Mutations in a nanobody against holo-[acyl-carrier-protein] synthase

Our target was holo-[acyl-carrier-protein] synthase from Chlamydiota: MSPILGLGIDIVEIDRIRKGIEEHGFRFTERLFTEEERAYCDAHVDPSPHYAGRFAAKEAIVKALGVGFGKEVSWQDIKILNDEKGKPHVYFSPAFLARLAAPSFLISISHEKNYVVATALWIDQEK

The starting nanobody, numbered sequentially along its chain, was: QVQLVEYGGGSVQAGGYLRLSCVASGSTFSDYTMGWYRQAPGKERELVASILSNGVSTYADSVKGRFTISRDNAKNTVYLQMNSLKPEDTAVYYCAAYRLFSFDSDYWGQGTQVTVSS

Modelled complex:
Amino acid sequence: MSPILGLGIDIVEIDRIRKGIEEHGFRFTERLFTEEERAYCDAHVDPSPHYAGRFAAKEAIVKALGVGFGKEVSWQDIKILNDEKGKPHVYFSPAFLARLAAPSFLISISHEKNYVVATALWIDQEK
Amino acid sequence: QVQLVEYGGGSVQAGGYLRLSCVASGSTFSDYTMGWYRQAPGKERELVASILSNGVSTYADSVKGRFTISRDNAKNTVYLQMNSLKPEDTAVYYCAAYRLFSFDSDYWGQGTQVTVSS
Repeated sequence: MSPILGLGIDIVEIDRIRKGIEEHGFRFTERLFTEEERAYCDAHVDPSPHYAGRFAAKEAIVKALGVGFGKEVSWQDIKILNDEKGKPHVYFSPAFLARLAAPSFLISISHEKNYVVATALWIDQEK
Repeated sequence: QVQLVEYGGGSVQAGGYLRLSCVASGSTFSDYTMGWYRQAPGKERELVASILSNGVSTYADSVKGRFTISRDNAKNTVYLQMNSLKPEDTAVYYCAAYRLFSFDSDYWGQGTQVTVSS
């Protein structure tokens, strides 16, 4: 049995996120990001690359699951937070965890001047 | 009018096997995630196994290696093959259909009793 259940990758132009923030402000960030994620991103002088990284990571996770975001997909059910060493980790809402047995993901986020790339591996939890 | 109906419950000795099926009527759920849940007396309902629309399945640790979930979208049916049954598997088993990120569109069956005696 393969320990990898799915793979996703997403690339995001940072200026797309910047424009969304500039044009819609809190309405844009509230829809896509949890309060804890917004607090982290907004603590930076330029929050846009950090928002873009989280957006790309969430897209990659959904792609790895192999189901699309629908009209009722809640971006709030996925939270991307960095540990003390700056490594991103994914957390799911309790409601989502009740639907998918022990989901385990590895994510990686990288950026250049204009773009962010995120990958997500959905792995089968070994004992 | 949408219904999920479970079949295949019953009583069996420890070490035995059962196969549950869940038939959906009134609608198709080919784009839905399907799950089997169970609730033992005095316990909270817990997820046993789920199968996504793309066929990927996940299992609770307590049943991994013993239970297999599968789906047949042409028959609008999801199955749970339960092998090497233990007394702690005794519960009412429920079929559910849902989207992973939406909570307003869930469908549930009435449940079927599984009893495993030692």

Every structure and every effect on binding described here came from computation, not experiment.

In the first trial, the binder's CDR3 received histidine in place of Arg99 and aspartate in place of Ser102. What followed was enhanced predicted binding. His99 kept the backbone hydrogen bond to the target's own Arg99 and added packing against target Phe69 and Gly70. Asp102 lost serine's backbone bond and only grazed the target. The new packing may have helped, but neither mutation was tested alone. Both went into the running best.

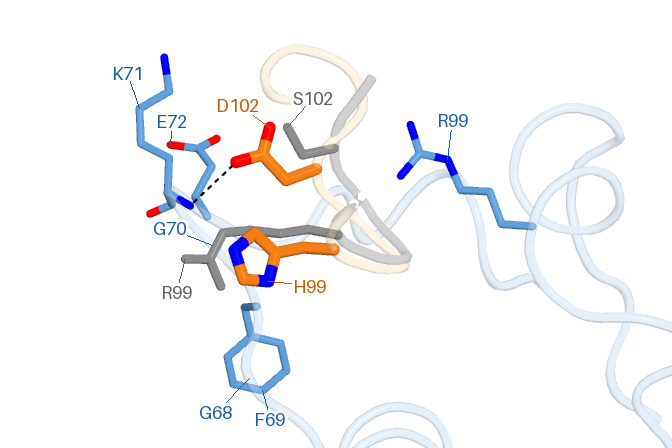
Histidine in place of Arg99 and aspartate in place of Ser102, with old side chains gray, new ones orange, and target residues including Phe69, Gly70 and Arg99 blue. Here and below, any dashes link polar atoms that lie close in one sampled model; some don't hold up in repeat predictions, and the text doesn't count them.

With tyrosine in place of Phe103, also in CDR3, the binder was predicted to grip the target better. Phenylalanine had rested against target Asp77, Ala95, Phe96 and Arg99. Tyrosine kept most of that packing and hydrogen-bonded to Asp77 and the Phe96 backbone. A hydroxyl probably suited this spot because it gave the nearby carboxylate a partner. The mutation was carried forward.

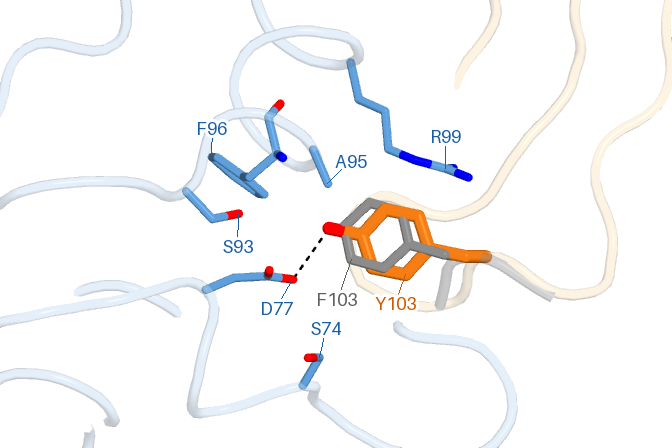
Tyrosine in place of Phe103, with target Asp77, Ala95, Phe96 and Arg99.

Following the introduction of arginine in place of Asn54 in CDR2 and asparagine in place of Ser105 in CDR3, modelled binding was about as strong as before. Asn54 had bonded to the backbone of target Leu65 and Gly66 and touched Val67. Arginine bonded to the backbone of Leu5, Ala64 and Leu65, apparently an even trade. Binder position 105 made no lasting contact either way, and the running best stood.

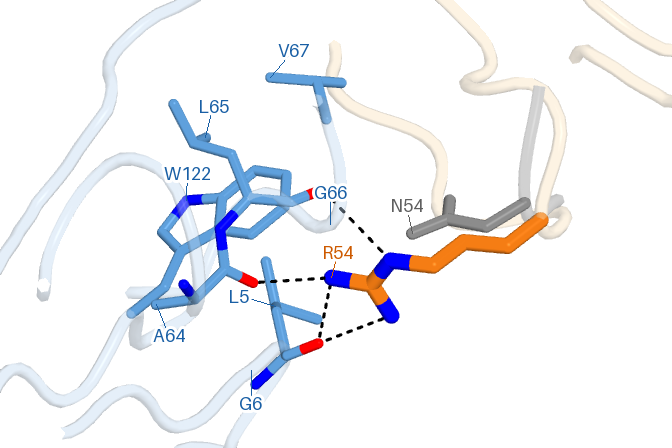
Arginine in place of Asn54, with target Leu5, Ala64, Leu65 and Gly66.

The fourth trial put aspartate in place of Leu52 in CDR2 and isoleucine in place of Phe101 in CDR3. This seemed to leave predicted affinity far lower, and the pair was dropped. Leu52 had touched target Val67 and Trp122, while Phe101 had nestled among target residues including Val62, Leu65, Val73 and Phe96. The variant could not be placed reliably, so we can only infer that these greasy surfaces disfavored a charge, the loss of a ring, or both.

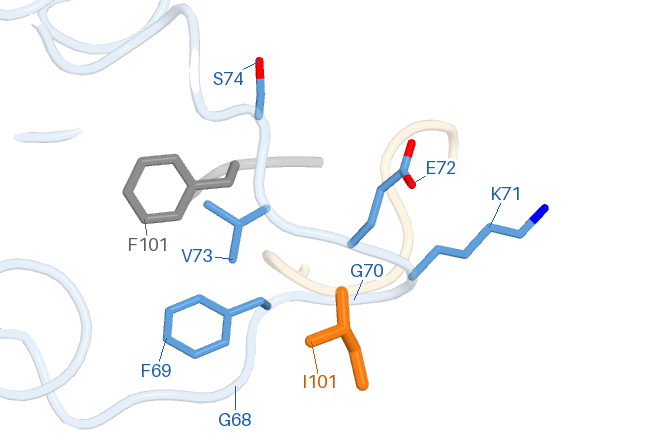
Isoleucine in place of Phe101, laid onto the earlier design's pose, with target Gly68 through Ser74.

Next the binder took threonine in place of Ser50, phenylalanine in place of Leu52 and valine in place of Thr58 in CDR2, plus tryptophan in place of Tyr98 in CDR3. The predicted result was a large impairment of binding, and none was kept. Ser50 and Tyr98 had hydrogen-bonded to the backbone of target Arg99, and Thr58 to that of Ala101. Those bonds vanished, as did the one from framework Tyr37 to target Ala98. Extra packing by Phe52 on target Leu100 apparently could not compensate.

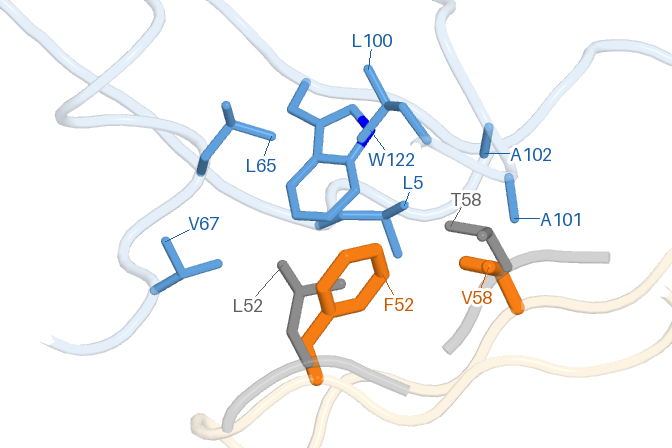
Phenylalanine in place of Leu52 and valine in place of Thr58, with target Val67, Leu100, Ala101 and Trp122.

With threonine in place of Asp31 in CDR1, the binder's computed grip was about the same. Neither side chain engaged the target steadily, which probably explains the indifference. The running best was unchanged.

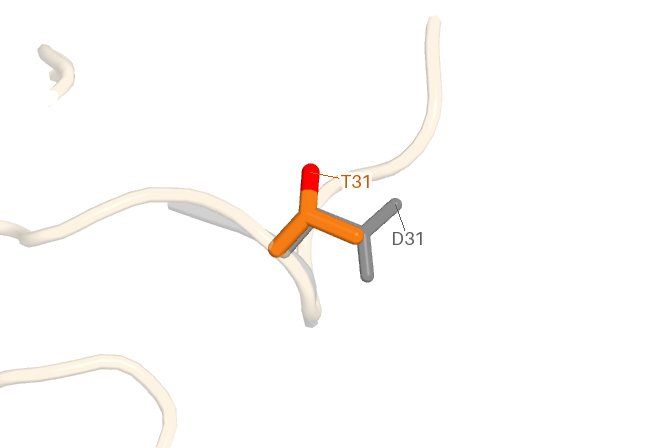
Threonine in place of Asp31, with no target residue near enough to draw.

The seventh trial combined arginine in place of Asn54, alanine in place of Ser57 and aspartate in place of Tyr59 in CDR2 with asparagine in place of Ser105 in CDR3. Following these mutations, the binder was predicted to bind more strongly, and all four entered the running best. Arg54 bonded to the backbone of target Ala64 and Leu65, and binder Ser50 switched its backbone partner from target Arg99 to Ala101. The mutations at 54 and 105 had been neutral together, which points to the pair at 57 and 59, at least in this combination. Yet position 57 stayed off the target and 59 only brushed it, so the contacts don't explain the gain.

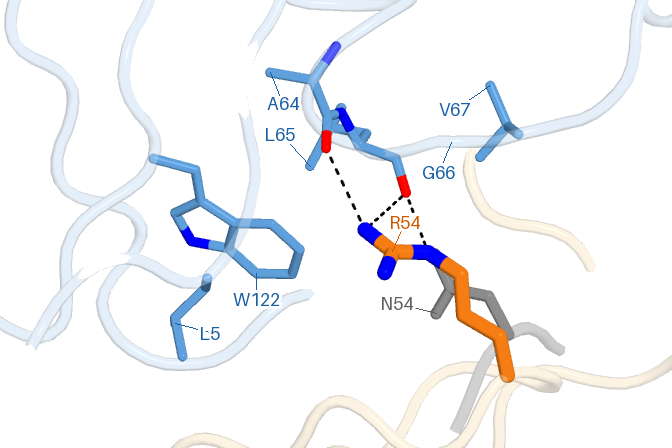
Arginine in place of Asn54, with target Ala64, Leu65, Gly66 and Val67.

Glutamine in place of Tyr98 and tryptophan in place of His99, both in CDR3, appeared to leave computed affinity far lower, and were discarded. Both original residues had hydrogen-bonded to target Arg99, and the tyrosine had also lain against it. No trustworthy complex emerged, so the cause might have been the missing tyrosine, the bulky tryptophan, or both.

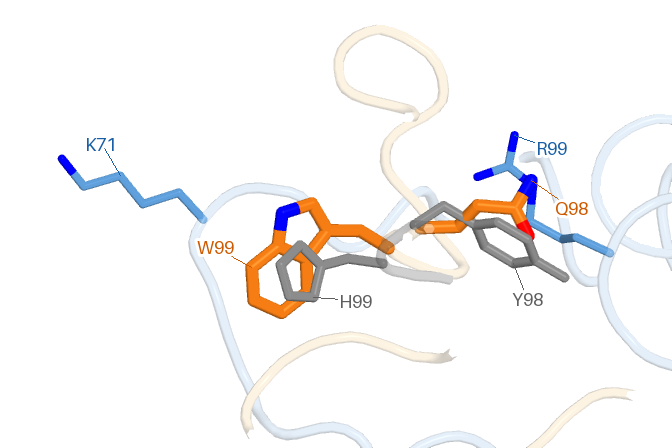
Glutamine in place of Tyr98 and tryptophan in place of His99, with target Lys71 and Arg99.

Then came a single change in CDR2, leucine in place of Ser50. What followed was impaired binding in the model. Serine had hydrogen-bonded to the backbone of target Ala101, whereas leucine simply leaned on target Leu100 and Ala101. This suggests that a small hydroxyl able to reach the backbone was worth more here than hydrophobic bulk. Serine stayed.

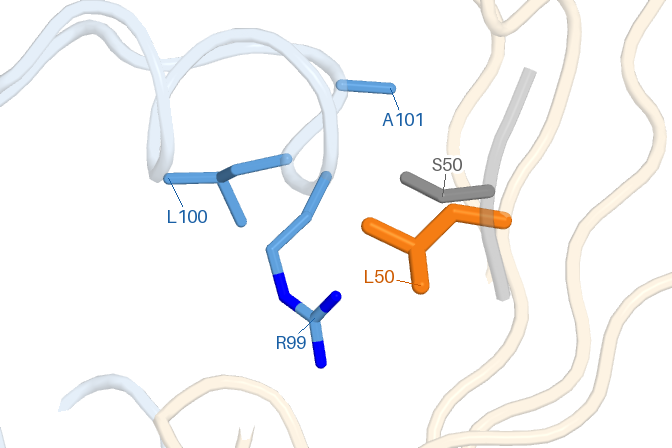
Leucine in place of Ser50, with target Arg99, Leu100 and Ala101.

The tenth trial put asparagine in place of Arg54, isoleucine in place of Val56 and alanine in place of Thr58 in CDR2, and phenylalanine in place of Tyr103 in CDR3. With these, the binder was expected to grip about equally well, so the running best remained. Asn54 still bonded to target backbone, and Ile56 still touched target Leu5 and Trp122. Hydrogen bonds to target Ala101 and Asp77 disappeared, perhaps offset by new packing of Phe103 on target Phe96 and of binder Leu52 and Leu100 on target Leu65.

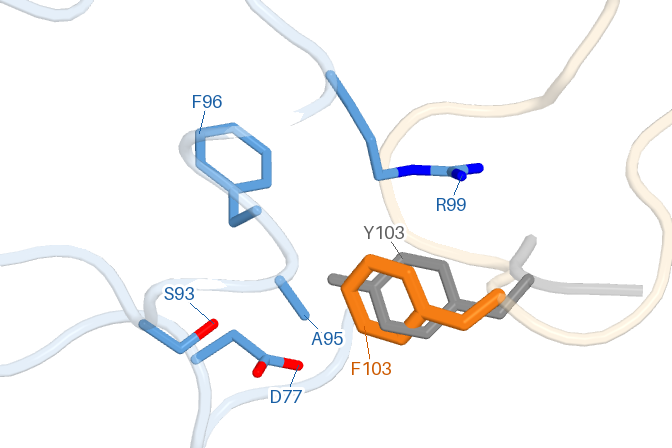
Phenylalanine in place of Tyr103, with target Asp77, Ala95, Phe96 and Arg99.

After CDR3 received histidine in place of Tyr98 and serine in place of Tyr103, the binder was predicted to bind far more weakly. Both tyrosines had pressed against target Arg99, and Tyr103 had bonded to target Asp77. Shrinking both plausibly stripped the cover from that arginine, although there was no dependable structure to confirm it. Neither mutation was kept.

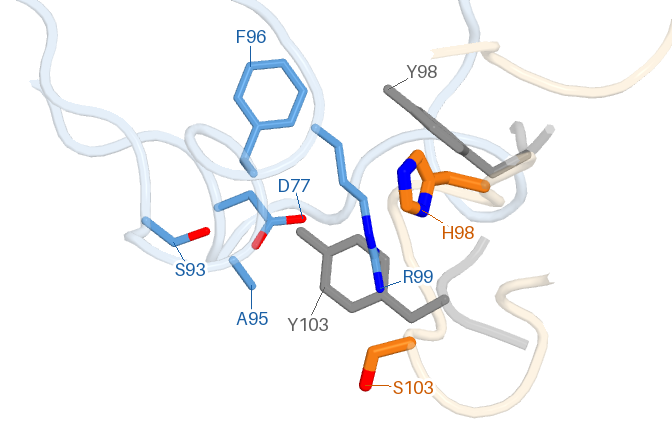
Histidine in place of Tyr98 and serine in place of Tyr103, with target Asp77, Ala95 and Arg99.

The twelfth trial brought valine in place of Leu52 and methionine in place of Thr58 in CDR2, with methionine in place of Leu100 and phenylalanine in place of Tyr103 in CDR3. These seemed to leave modelled affinity far lower, and were set aside. Binder Leu100 had fitted against target Val67, Phe96, Arg99 and Leu100, binder Leu52 against Trp122, and Thr58 against Ala101. Reshaping them together may have spoiled the fit, but the variant's placement was too uncertain to assign blame.

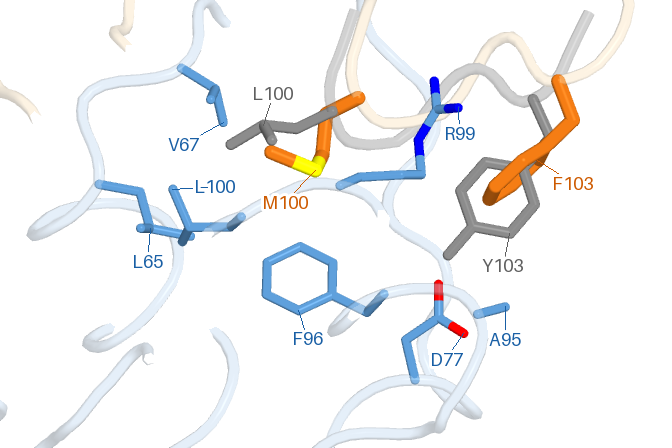
Methionine in place of Leu100 and phenylalanine in place of Tyr103, laid onto the earlier design's pose, with target Val67, Asp77, Phe96 and Arg99.

CDR3 was next changed by threonine in place of His99 and glycine in place of Phe101. The computed consequence was impaired binding. Thr99 preserved the backbone bond to target Arg99. Glycine made a backbone bond to target Glu72 but gave up all the ring's packing, including that on target Val62, Leu65, Val73 and Phe96. Vacating that hydrophobic patch was the likelier cause, though it was not isolated. The running best held.

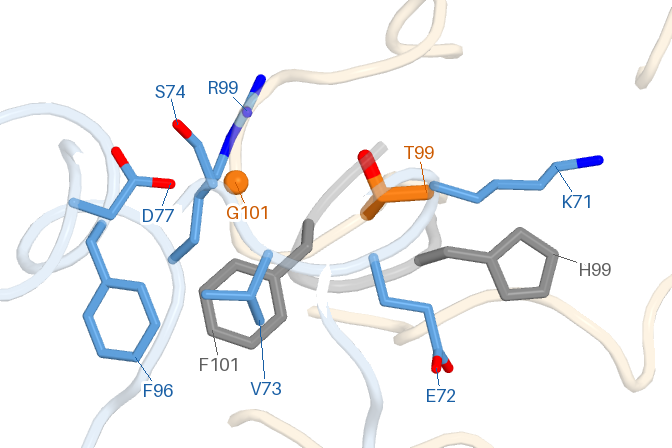
Threonine in place of His99 and glycine in place of Phe101, with target Glu72, Val73, Phe96 and Arg99.

With proline in place of Ser50 in CDR2 and asparagine in place of Asp102 in CDR3, the predicted grip was worse, and both were left behind. Proline, like leucine earlier, touched target Leu100 and Ala101 without serine's hydrogen bond. Asn102 only skimmed the target, and the backbone bonds from binder positions 100 and 102 to target Arg99 were lost. Either mutation could have contributed.

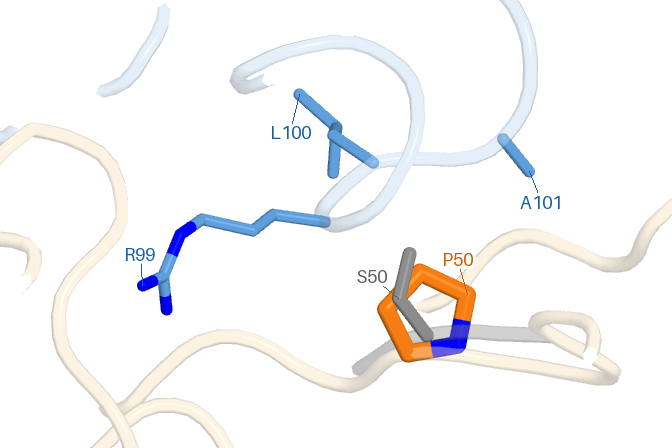
Proline in place of Ser50, with target Arg99, Leu100 and Ala101.

The fifteenth trial put isoleucine in place of both Leu52 and Val56 in CDR2, and phenylalanine in place of both His99 and Tyr103 in CDR3. Following this, the binder was expected to bind more weakly, and the set was not adopted. Packing actually spread, with Ile52 reaching target Val67 and Phe99 lying along target Gly68 to Gly70. The hydrogen bond to target Asp77 was lost, but the tenth trial had tolerated that, so the contacts explain this result only partly.

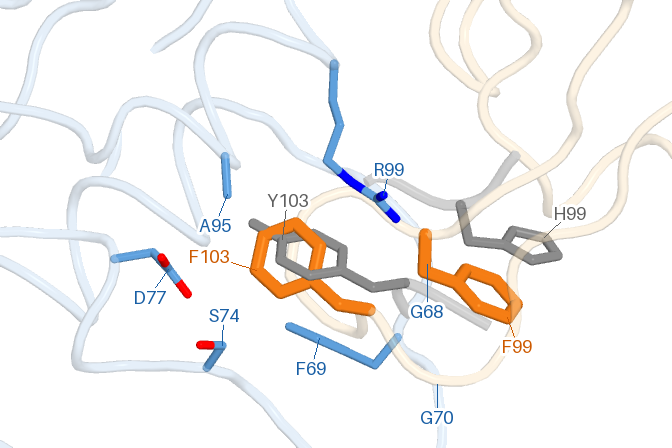
Phenylalanine in place of both His99 and Tyr103, with target Gly68, Phe69, Gly70, Asp77 and Arg99.

The overall best was therefore the design from the seventh trial, predicted to bind far better than the start. It carried Arg54, Ala57, Asp59, His99, Asp102, Tyr103 and Asn105.

Its sequence was: QVQLVEYGGGSVQAGGYLRLSCVASGSTFSDYTMGWYRQAPGKERELVASILSRGVATDADSVKGRFTISRDNAKNTVYLQMNSLKPEDTAVYYCAAYHLFDYDNDYWGQGTQVTVSS

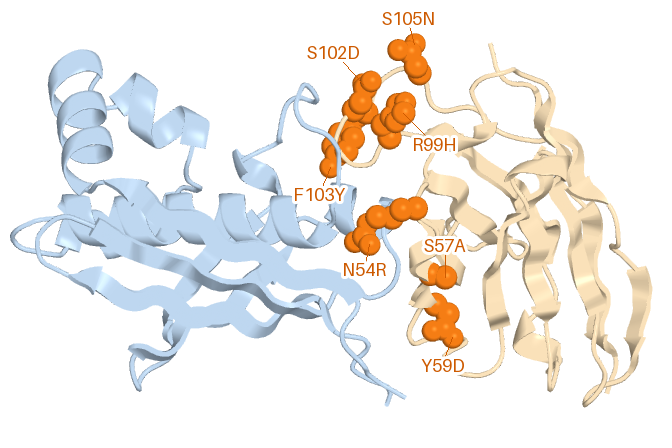
The whole final complex, with the target pale blue, the binder pale orange, and side chains that differ from the start as orange spheres.

So what did this target want from a binder? The predictions favored a CDR3 that surrounded target Arg99, with Tyr98 and an aromatic ring at 103 against it, backbone bonds from positions 99, 100 and 102, and a salt bridge from Asp106. At 103, tyrosine reached target Asp77 and beat phenylalanine in the direct comparison. Beside these, the predictions favored binder Leu100 and a large hydrophobic ring at 101, covering the patch around target Leu65, Val67 and Phe96.

In CDR2, they favored a small hydrogen-bonding serine at 50, aliphatic side chains at 52 and 56 against target Trp122, and a donor to the target backbone at 54, either arginine or asparagine. Binder Thr58 and framework Tyr37 and Leu47 held the target stretch from Ala98 to Ala101. The predictions argued against a nonpolar residue at 50 and, though only from combined mutations, against a charge at 52, a smaller residue at 101, or replacing Tyr98. Extra packing alone was no assurance of better predicted binding, particularly when it cost hydrogen bonds to the target's backbone.